Scientist: The target is D,D-heptose 1,7-bisphosphate phosphatase from Helicobacter, with this sequence: MKCAFFDRDGVINKDLGYVYRIEDFVFCDGLFELLQTLKAQDYLLLVITNQSGIARGLYTESHLHTLHTYMQQCLQDKLGFNFDRIYFCPHAPEAHCECRKPNIGMIKQACKDFEIDLSRSFFVGDKITDMQCAQNANINEKFFLSNTNLADNSLKNVQNITTLRQLHSIIKAHQTQS

The starting antibody Fv is: VH: QVQLLESGAELARPGASVKLSCKASGYTYDDYEAQWVRQRPGQGLEWIGAIEPRIRFTRYSQKFKGKATLTADTSSSTASMQLSSLASEDSAVYYCARQDDFQTYWGQGTSVTVSS VL: DIQMTQSPSSLSASLGGKVTITCKANQDISKYLAWYQHKPGKGPRLLIYYASKLESGISSRFSGSGSGRDYSFSISNLEPEDAATYYCLQSLGLSYTFGGGTKLEIK

Modelled complex:
Amino acid sequence: MKCAFFDRDGVINKDLGYVYRIEDFVFCDGLFELLQTLKAQDYLLLVITNQSGIARGLYTESHLHTLHTYMQQCLQDKLGFNFDRIYFCPHAPEAHCECRKPNIGMIKQACKDFEIDLSRSFFVGDKITDMQCAQNANINEKFFLSNTNLADNSLKNVQNITTLRQLHSIIKAHQTQS
Amino acid sequence: QVQLLESGAELARPGASVKLSCKASGYTYDDYEAQWVRQRPGQGLEWIGAIEPRIRFTRYSQKFKGKATLTADTSSSTASMQLSSLASEDSAVYYCARQDDFQTYWGQGTSVTVSS
Amino acid sequence: DIQMTQSPSSLSASLGGKVTITCKANQDISKYLAWYQHKPGKGPRLLIYYASKLESGISSRFSGSGSGRDYSFSISNLEPEDAATYYCLQSLGLSYTFGGGTKLEIK
């Protein structure tokens, strides 16, 4: 099945820095419409997020679970569905853990949990490490959500977008091929 | 390759303030933390603090709270440290460092000399 | 702040030999420990991260181990270029701490 991989902070929710409290969680504009179209086109919807705040002691895995339960309930109430699974890495950058993006441990686990066709999948993120993770995992399409251009020439098949509504338009132009 | 360009040597009087800067070359965004370390003459390394430039989140060693203030300017990829109320024990070489998910990059060091 | 006790403060060793340096934290630091090499006139150099992982481009003559509060660092087959001061750094939580350092002389 084809998959849409989402970074959380700066893509799903506004990146206010170490967002773990429900009152700080604000959905990014255009997300709901994008998710509706992706679901209608039979995309698996997965979240791939680095959560170094846990290792730094700013919040716990329990706090993160509570936040993600809130997020999933909001999506269920608004859309009638939510993300199929949320993967997170609790480690600080200093650990250089296999699960932490740009390493591909979370993508590998997703591929064990679901039968994913990475050649028909995309990754949307707001950091270069998201694009590097997607490339290291052989995810075909990469969307860099940023007001600044990507500076790394080694990354292939990356499109710069400044809004989720731009991505929505691109995805609507994708026709289901059968 | 990322390189760190640090500001030049400083000579200051006791009680003054100085501001050290550290610019990362070759990148147009600041997703990576900047850290500050010092070494006093004949002493070991001391960790001072760090800043995450995008979210402007700062952390400090307890010893340096009130002594050091970290800031960042994402438009210029520059991290800065202000040292206040300088005393002779603040005479040291100050290093900036950036750690991404793969490597740690160190500056050459900036000398600060506090003399009366 | 977490306290780090590094031992020994100095040592001498012969070319081709092996040395071991230790760091002990006053609380569990969950392998958030790195080892640095520092030579005069240069910035510190990361050798080992997350207690035992070798930094890219660093010789496998350098190794690290440990967990909880107790960590070790070793250099095998000593070379003249290994003469330096070595530091552990704990990186758990918000405030990091260097060990006191170990000056290594090669005879």

H: and L: mark its heavy and light chains, each numbered sequentially, and target residues have no prefix. What is the site like?

Colleague: It spans loops and helices, mixing charged residues such as R56, E94, R100 and D126 with Y18, L58 and P102. Every structure and outcome here is computed, and none is measured.

Scientist: The first round tries H:D101Q. This CDR-H3 aspartate forms a salt bridge with R100, makes a backbone hydrogen bond to H96 and touches P102. What happens?

Colleague: The mutation is expected to reduce affinity. No reliable binding mode emerges, perhaps because neutral glutamine cannot replace the charge pairing.

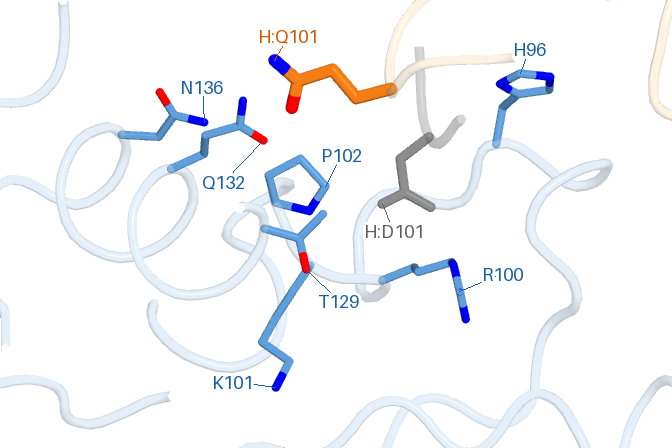
H:D101Q near H96, R100 and P102, with the old side chain gray, the new one orange and target residues blue. Dashes in these pictures mark polar contacts in a single prediction; a bond that most other predictions lack is treated as absent in the text.

Scientist: And L:Y32W? The CDR-L1 tyrosine lies against A55, A92 and A95, hydrogen bonding to the A92 backbone.

Colleague: It is predicted to weaken binding, and the antibody's placement becomes uncertain. Tryptophan is bulkier and lacks the hydroxyl, and either could matter.

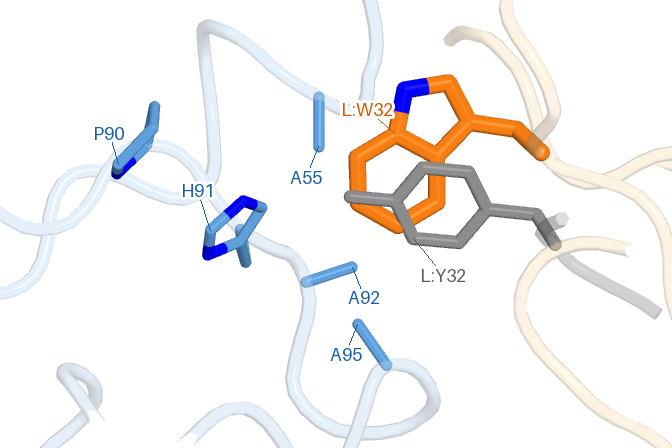
L:Y32W beside A55, A92 and A95.

Scientist: What about L:S91N, where a CDR-L3 serine touches E94?

Colleague: That is expected to enhance affinity greatly, and becomes the running best. Asparagine still touches E94 and L:L94 gains R56, though L:Y32, L:Y49 and L:Y96 lose some packing. The amide may fit better, but the contacts hardly explain so large a gain.

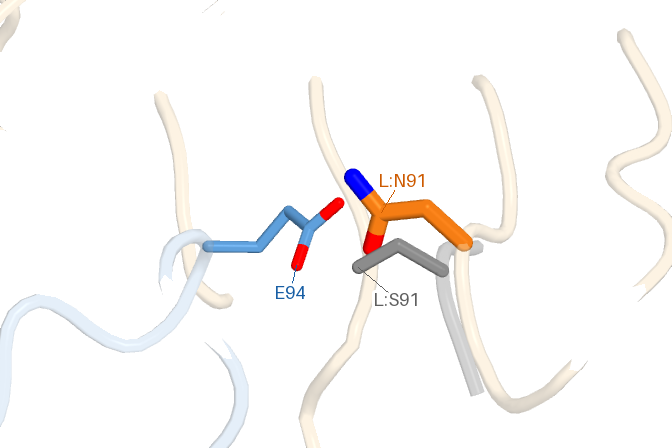
L:S91N next to E94.

Scientist: In CDR-H1, H:D31 rests against K127. How does H:D31H compare?

Colleague: The predicted effect is negative. Histidine finds no lasting contact, although CDR-H3 picks up T129 and Q132. An acid probably suits the neighboring lysine better.

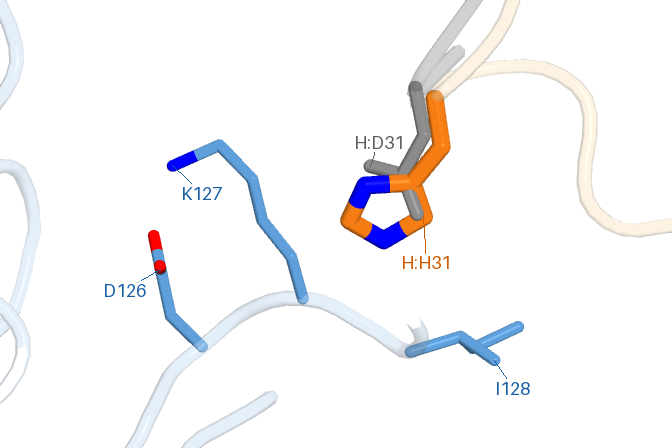
H:D31H near D126, K127 and I128.

Scientist: Next is H:E33L/H:F102I/L:L94M. H:E33 pairs with R56 but sits near the like-charged E94, H:F102 touches P102, and L:L94 contacts R56 and L58.

Colleague: The combination is expected to hurt. Isoleucine and methionine keep their partners, but leucine drops the salt bridge. H:D30 gains K127 and I128, while H:D101 loses H96 and P102. No single mutation can be blamed.

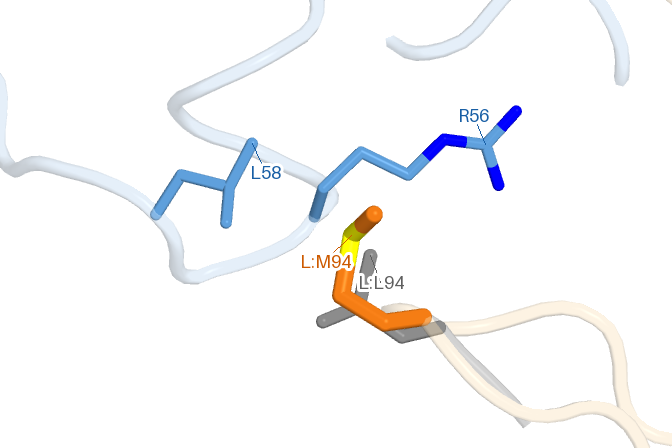
L:L94M beside R56 and L58.

Scientist: How about L:Y49Q/L:E55Q/L:Y96F? Framework residue L:Y49 hydrogen bonds to H96, L:E55 has no regular partner, and L:Y96 hydrogen bonds to R56 and E94.

Colleague: Together they are predicted to strengthen binding, so all are carried forward. L:Q49 lies against E94 and H96, L:Q55 grazes H96, and L:F96 only brushes R56 and E94. L:K53 gains a hydrogen bond to the H96 backbone, while the H:E33 salt bridge and the H:D101 bond to H96 disappear. The light chain may settle better against this stretch, but the credit is shared.

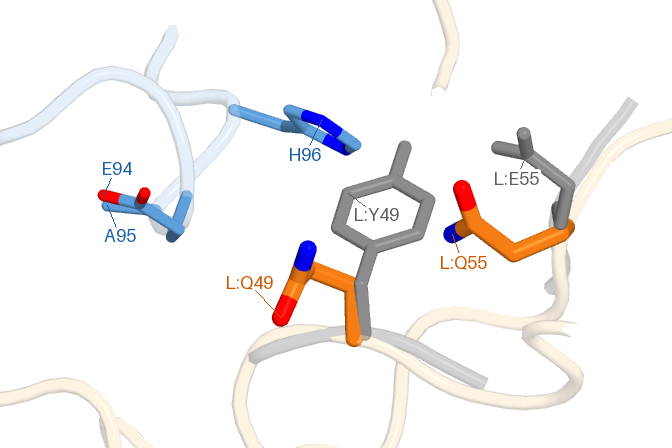
L:Y49Q/L:E55Q near E94, A95 and H96.

Scientist: Then H:I55R/H:F57D/L:F96K? In CDR-H2, H:I55 covers G17 and Y18, and H:F57 covers Y18 and L58. L:F96 has just those faint contacts.

Colleague: They are expected to reduce affinity sharply. Arginine forms a salt bridge with D15 and lysine with E94, but H:D57 holds nothing, and H:E52 loses Y18 too. The new charge pairs apparently cannot make up for uncovering that ring.

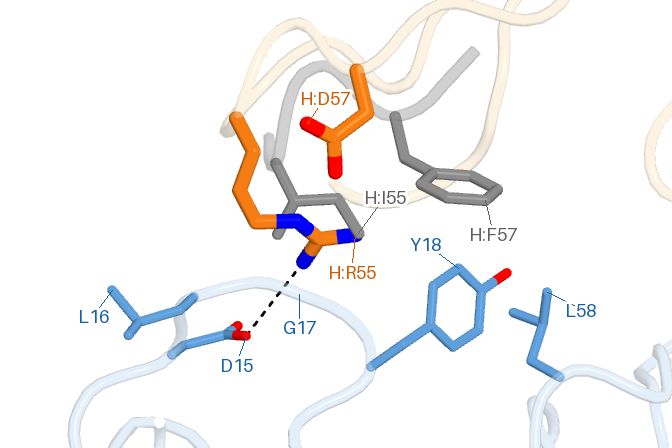
H:I55R/H:F57D around D15, G17, Y18 and L58.

Scientist: L:G93 lightly touches A55 and R56. What does L:G93A do?

Colleague: The predicted effect is strongly negative. Alanine only grazes R56 and the antibody shifts, taking H:R54 off K127 and H:I55 off G17. The loop may need glycine's small size or backbone freedom.

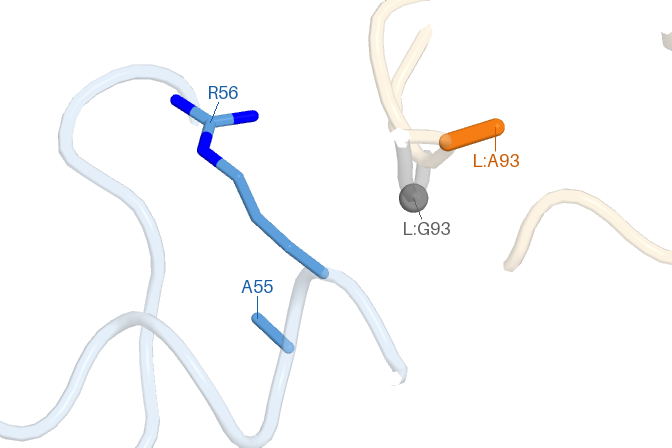
L:G93A beside A55 and R56.

Scientist: And H:I55V, at the isoleucine over G17 and Y18?

Colleague: Predicted binding is essentially unchanged, and isoleucine stays. Valine keeps G17 but loses Y18, so that ring contact seems dispensable at this position.

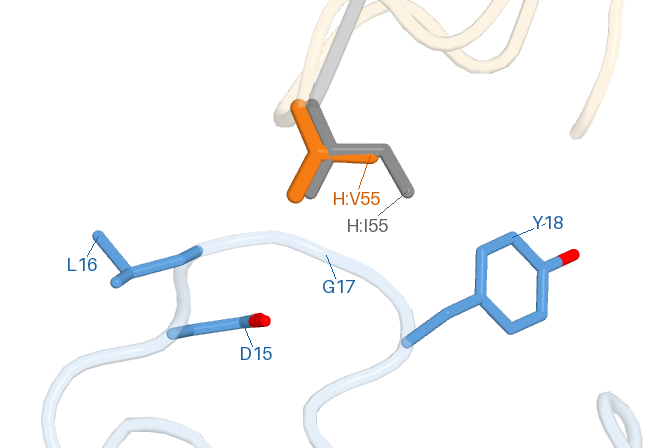
H:I55V near G17 and Y18.

Scientist: What of H:P53A? This CDR-H2 proline makes no consistent target contact.

Colleague: It is expected to help, and joins the running best. Alanine also stays off the target, but H:D101 gains T129 and H:F102 gains I128. The effect is presumably indirect, perhaps through a less constrained loop.

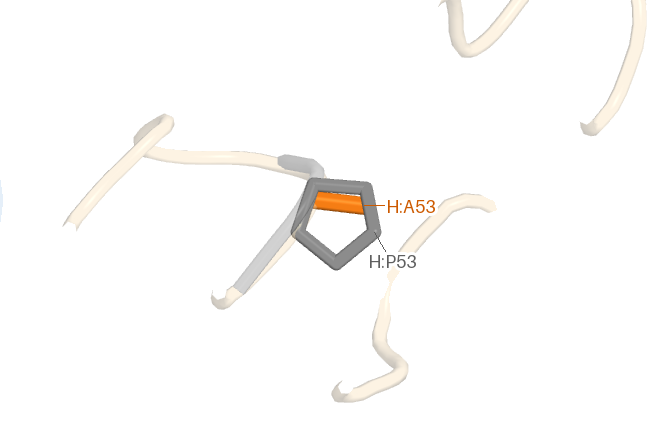
H:P53A, with no target residue close enough to draw.

Scientist: Now H:D31M/H:E52Y/L:N91H. H:D31 touches K127, H:E52 packs against and hydrogen bonds to Y18, and L:N91 meets E94.

Colleague: This set is predicted to weaken binding severely, leaving no dependable arrangement. Larger side chains replacing these polar ones may crowd the interface, though their effects cannot be separated.

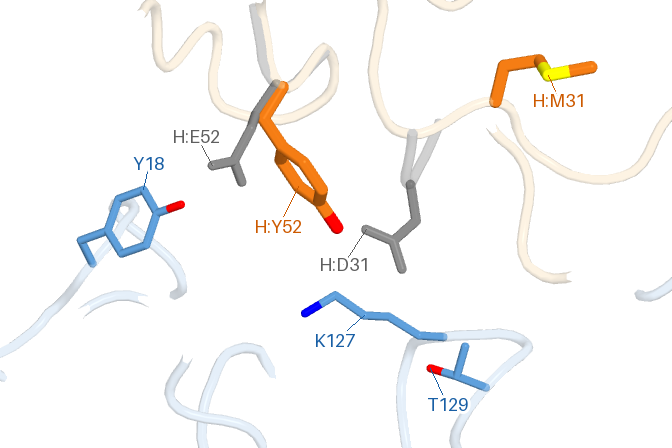
H:E52Y/H:D31M laid onto the earlier design's pose, near Y18, K127 and T129.

Scientist: And H:R54G/H:I55S/H:F102W? H:R54 salt bridges to D126, bonds to its backbone and touches K127. H:I55 covers G17 and Y18, while H:F102 contacts P102, I128, T129 and Q132.

Colleague: Those are expected to hurt. Glycine and serine lose hold of the target, and tryptophan keeps the phenylalanine's partners except I128. The lost CDR-H2 contacts are a plausible cause, though untested on their own.

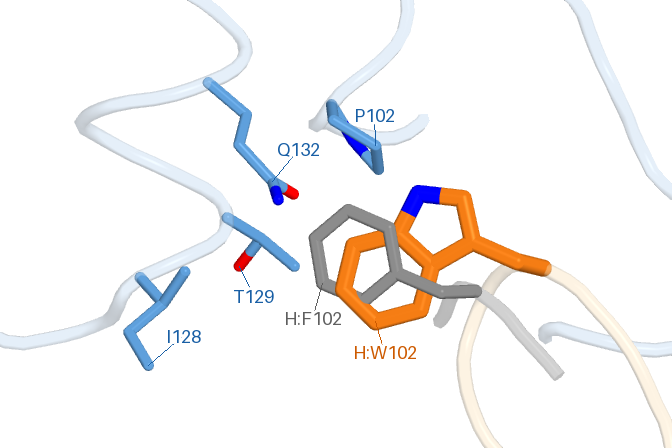
H:F102W among P102, I128, T129 and Q132.

Scientist: What about L:Y32P? The tyrosine now touches A92, E94 and A95, and still bonds to the A92 backbone.

Colleague: The predicted effect is negative. Proline makes no stable contact, and L:N91 loses E94. Taken with tryptophan, this suggests that tyrosine's shape and hydroxyl suit the spot.

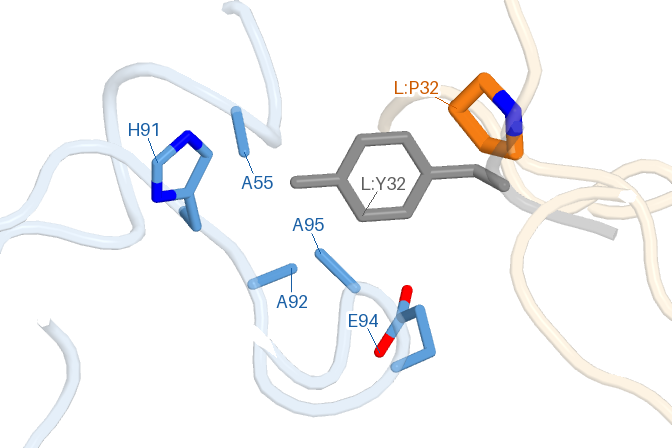
L:Y32P near A92, E94 and A95.

Scientist: How does H:F57W/H:D101R/L:Y32H fare? H:F57 covers Y18 and L58, H:D101 pairs with R100 and touches T129, and L:Y32 has those same contacts.

Colleague: It is expected to reduce affinity greatly, and no trustworthy complex emerges. Arginine facing R100 could be repelled, consistent with the glutamine result, but the other mutations may contribute.

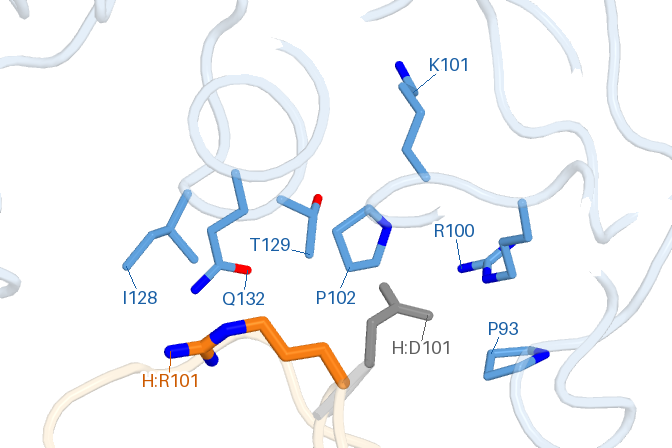
H:D101R near R100, P102 and T129.

Scientist: Which design comes out best overall?

Colleague: The one carrying H:P53A/L:Y49Q/L:E55Q/L:S91N/L:Y96F. It is predicted to bind far better than the start, with a confidently modelled interface. Its sequence is: VH: QVQLLESGAELARPGASVKLSCKASGYTYDDYEAQWVRQRPGQGLEWIGAIEARIRFTRYSQKFKGKATLTADTSSSTASMQLSSLASEDSAVYYCARQDDFQTYWGQGTSVTVSS VL: DIQMTQSPSSLSASLGGKVTITCKANQDISKYLAWYQHKPGKGPRLLIQYASKLQSGISSRFSGSGSGRDYSFSISNLEPEDAATYYCLQNLGLSFTFGGGTKLEIK

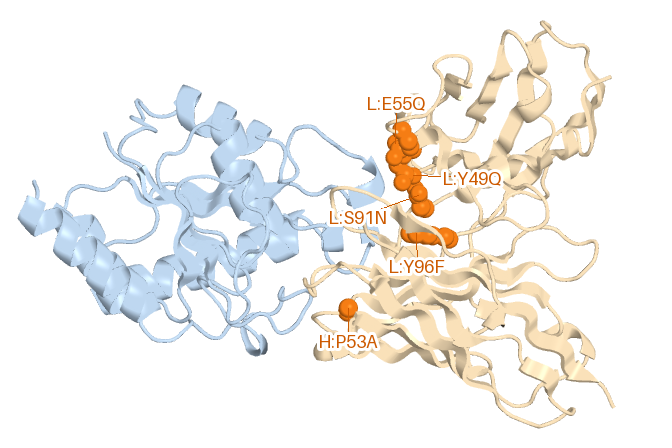
The whole final complex, with the target pale blue, the binder pale orange and side chains that differ from the start as orange spheres.

Scientist: So what does this target want from a binder?

Colleague: The predictions favor acids at H:D101 facing R100 and H:D31 beside K127, tyrosine at L:Y32 against A92, asparagine at L:N91 beside E94, and glycine at L:G93. They also favor alanine at H:A53, and L:Q49, L:Q55 and L:F96 as a group, while position H:55 accepts isoleucine or valine.

Tested only in combinations, but apparently worth keeping, are H:E52 and H:F57 on Y18, H:R54 on D126, and H:F102 on P102 and I128. The predictions argue against removing the acids at H:D31 and H:D101, replacing L:Y32, enlarging L:G93, or trading the packing around Y18 for new salt bridges.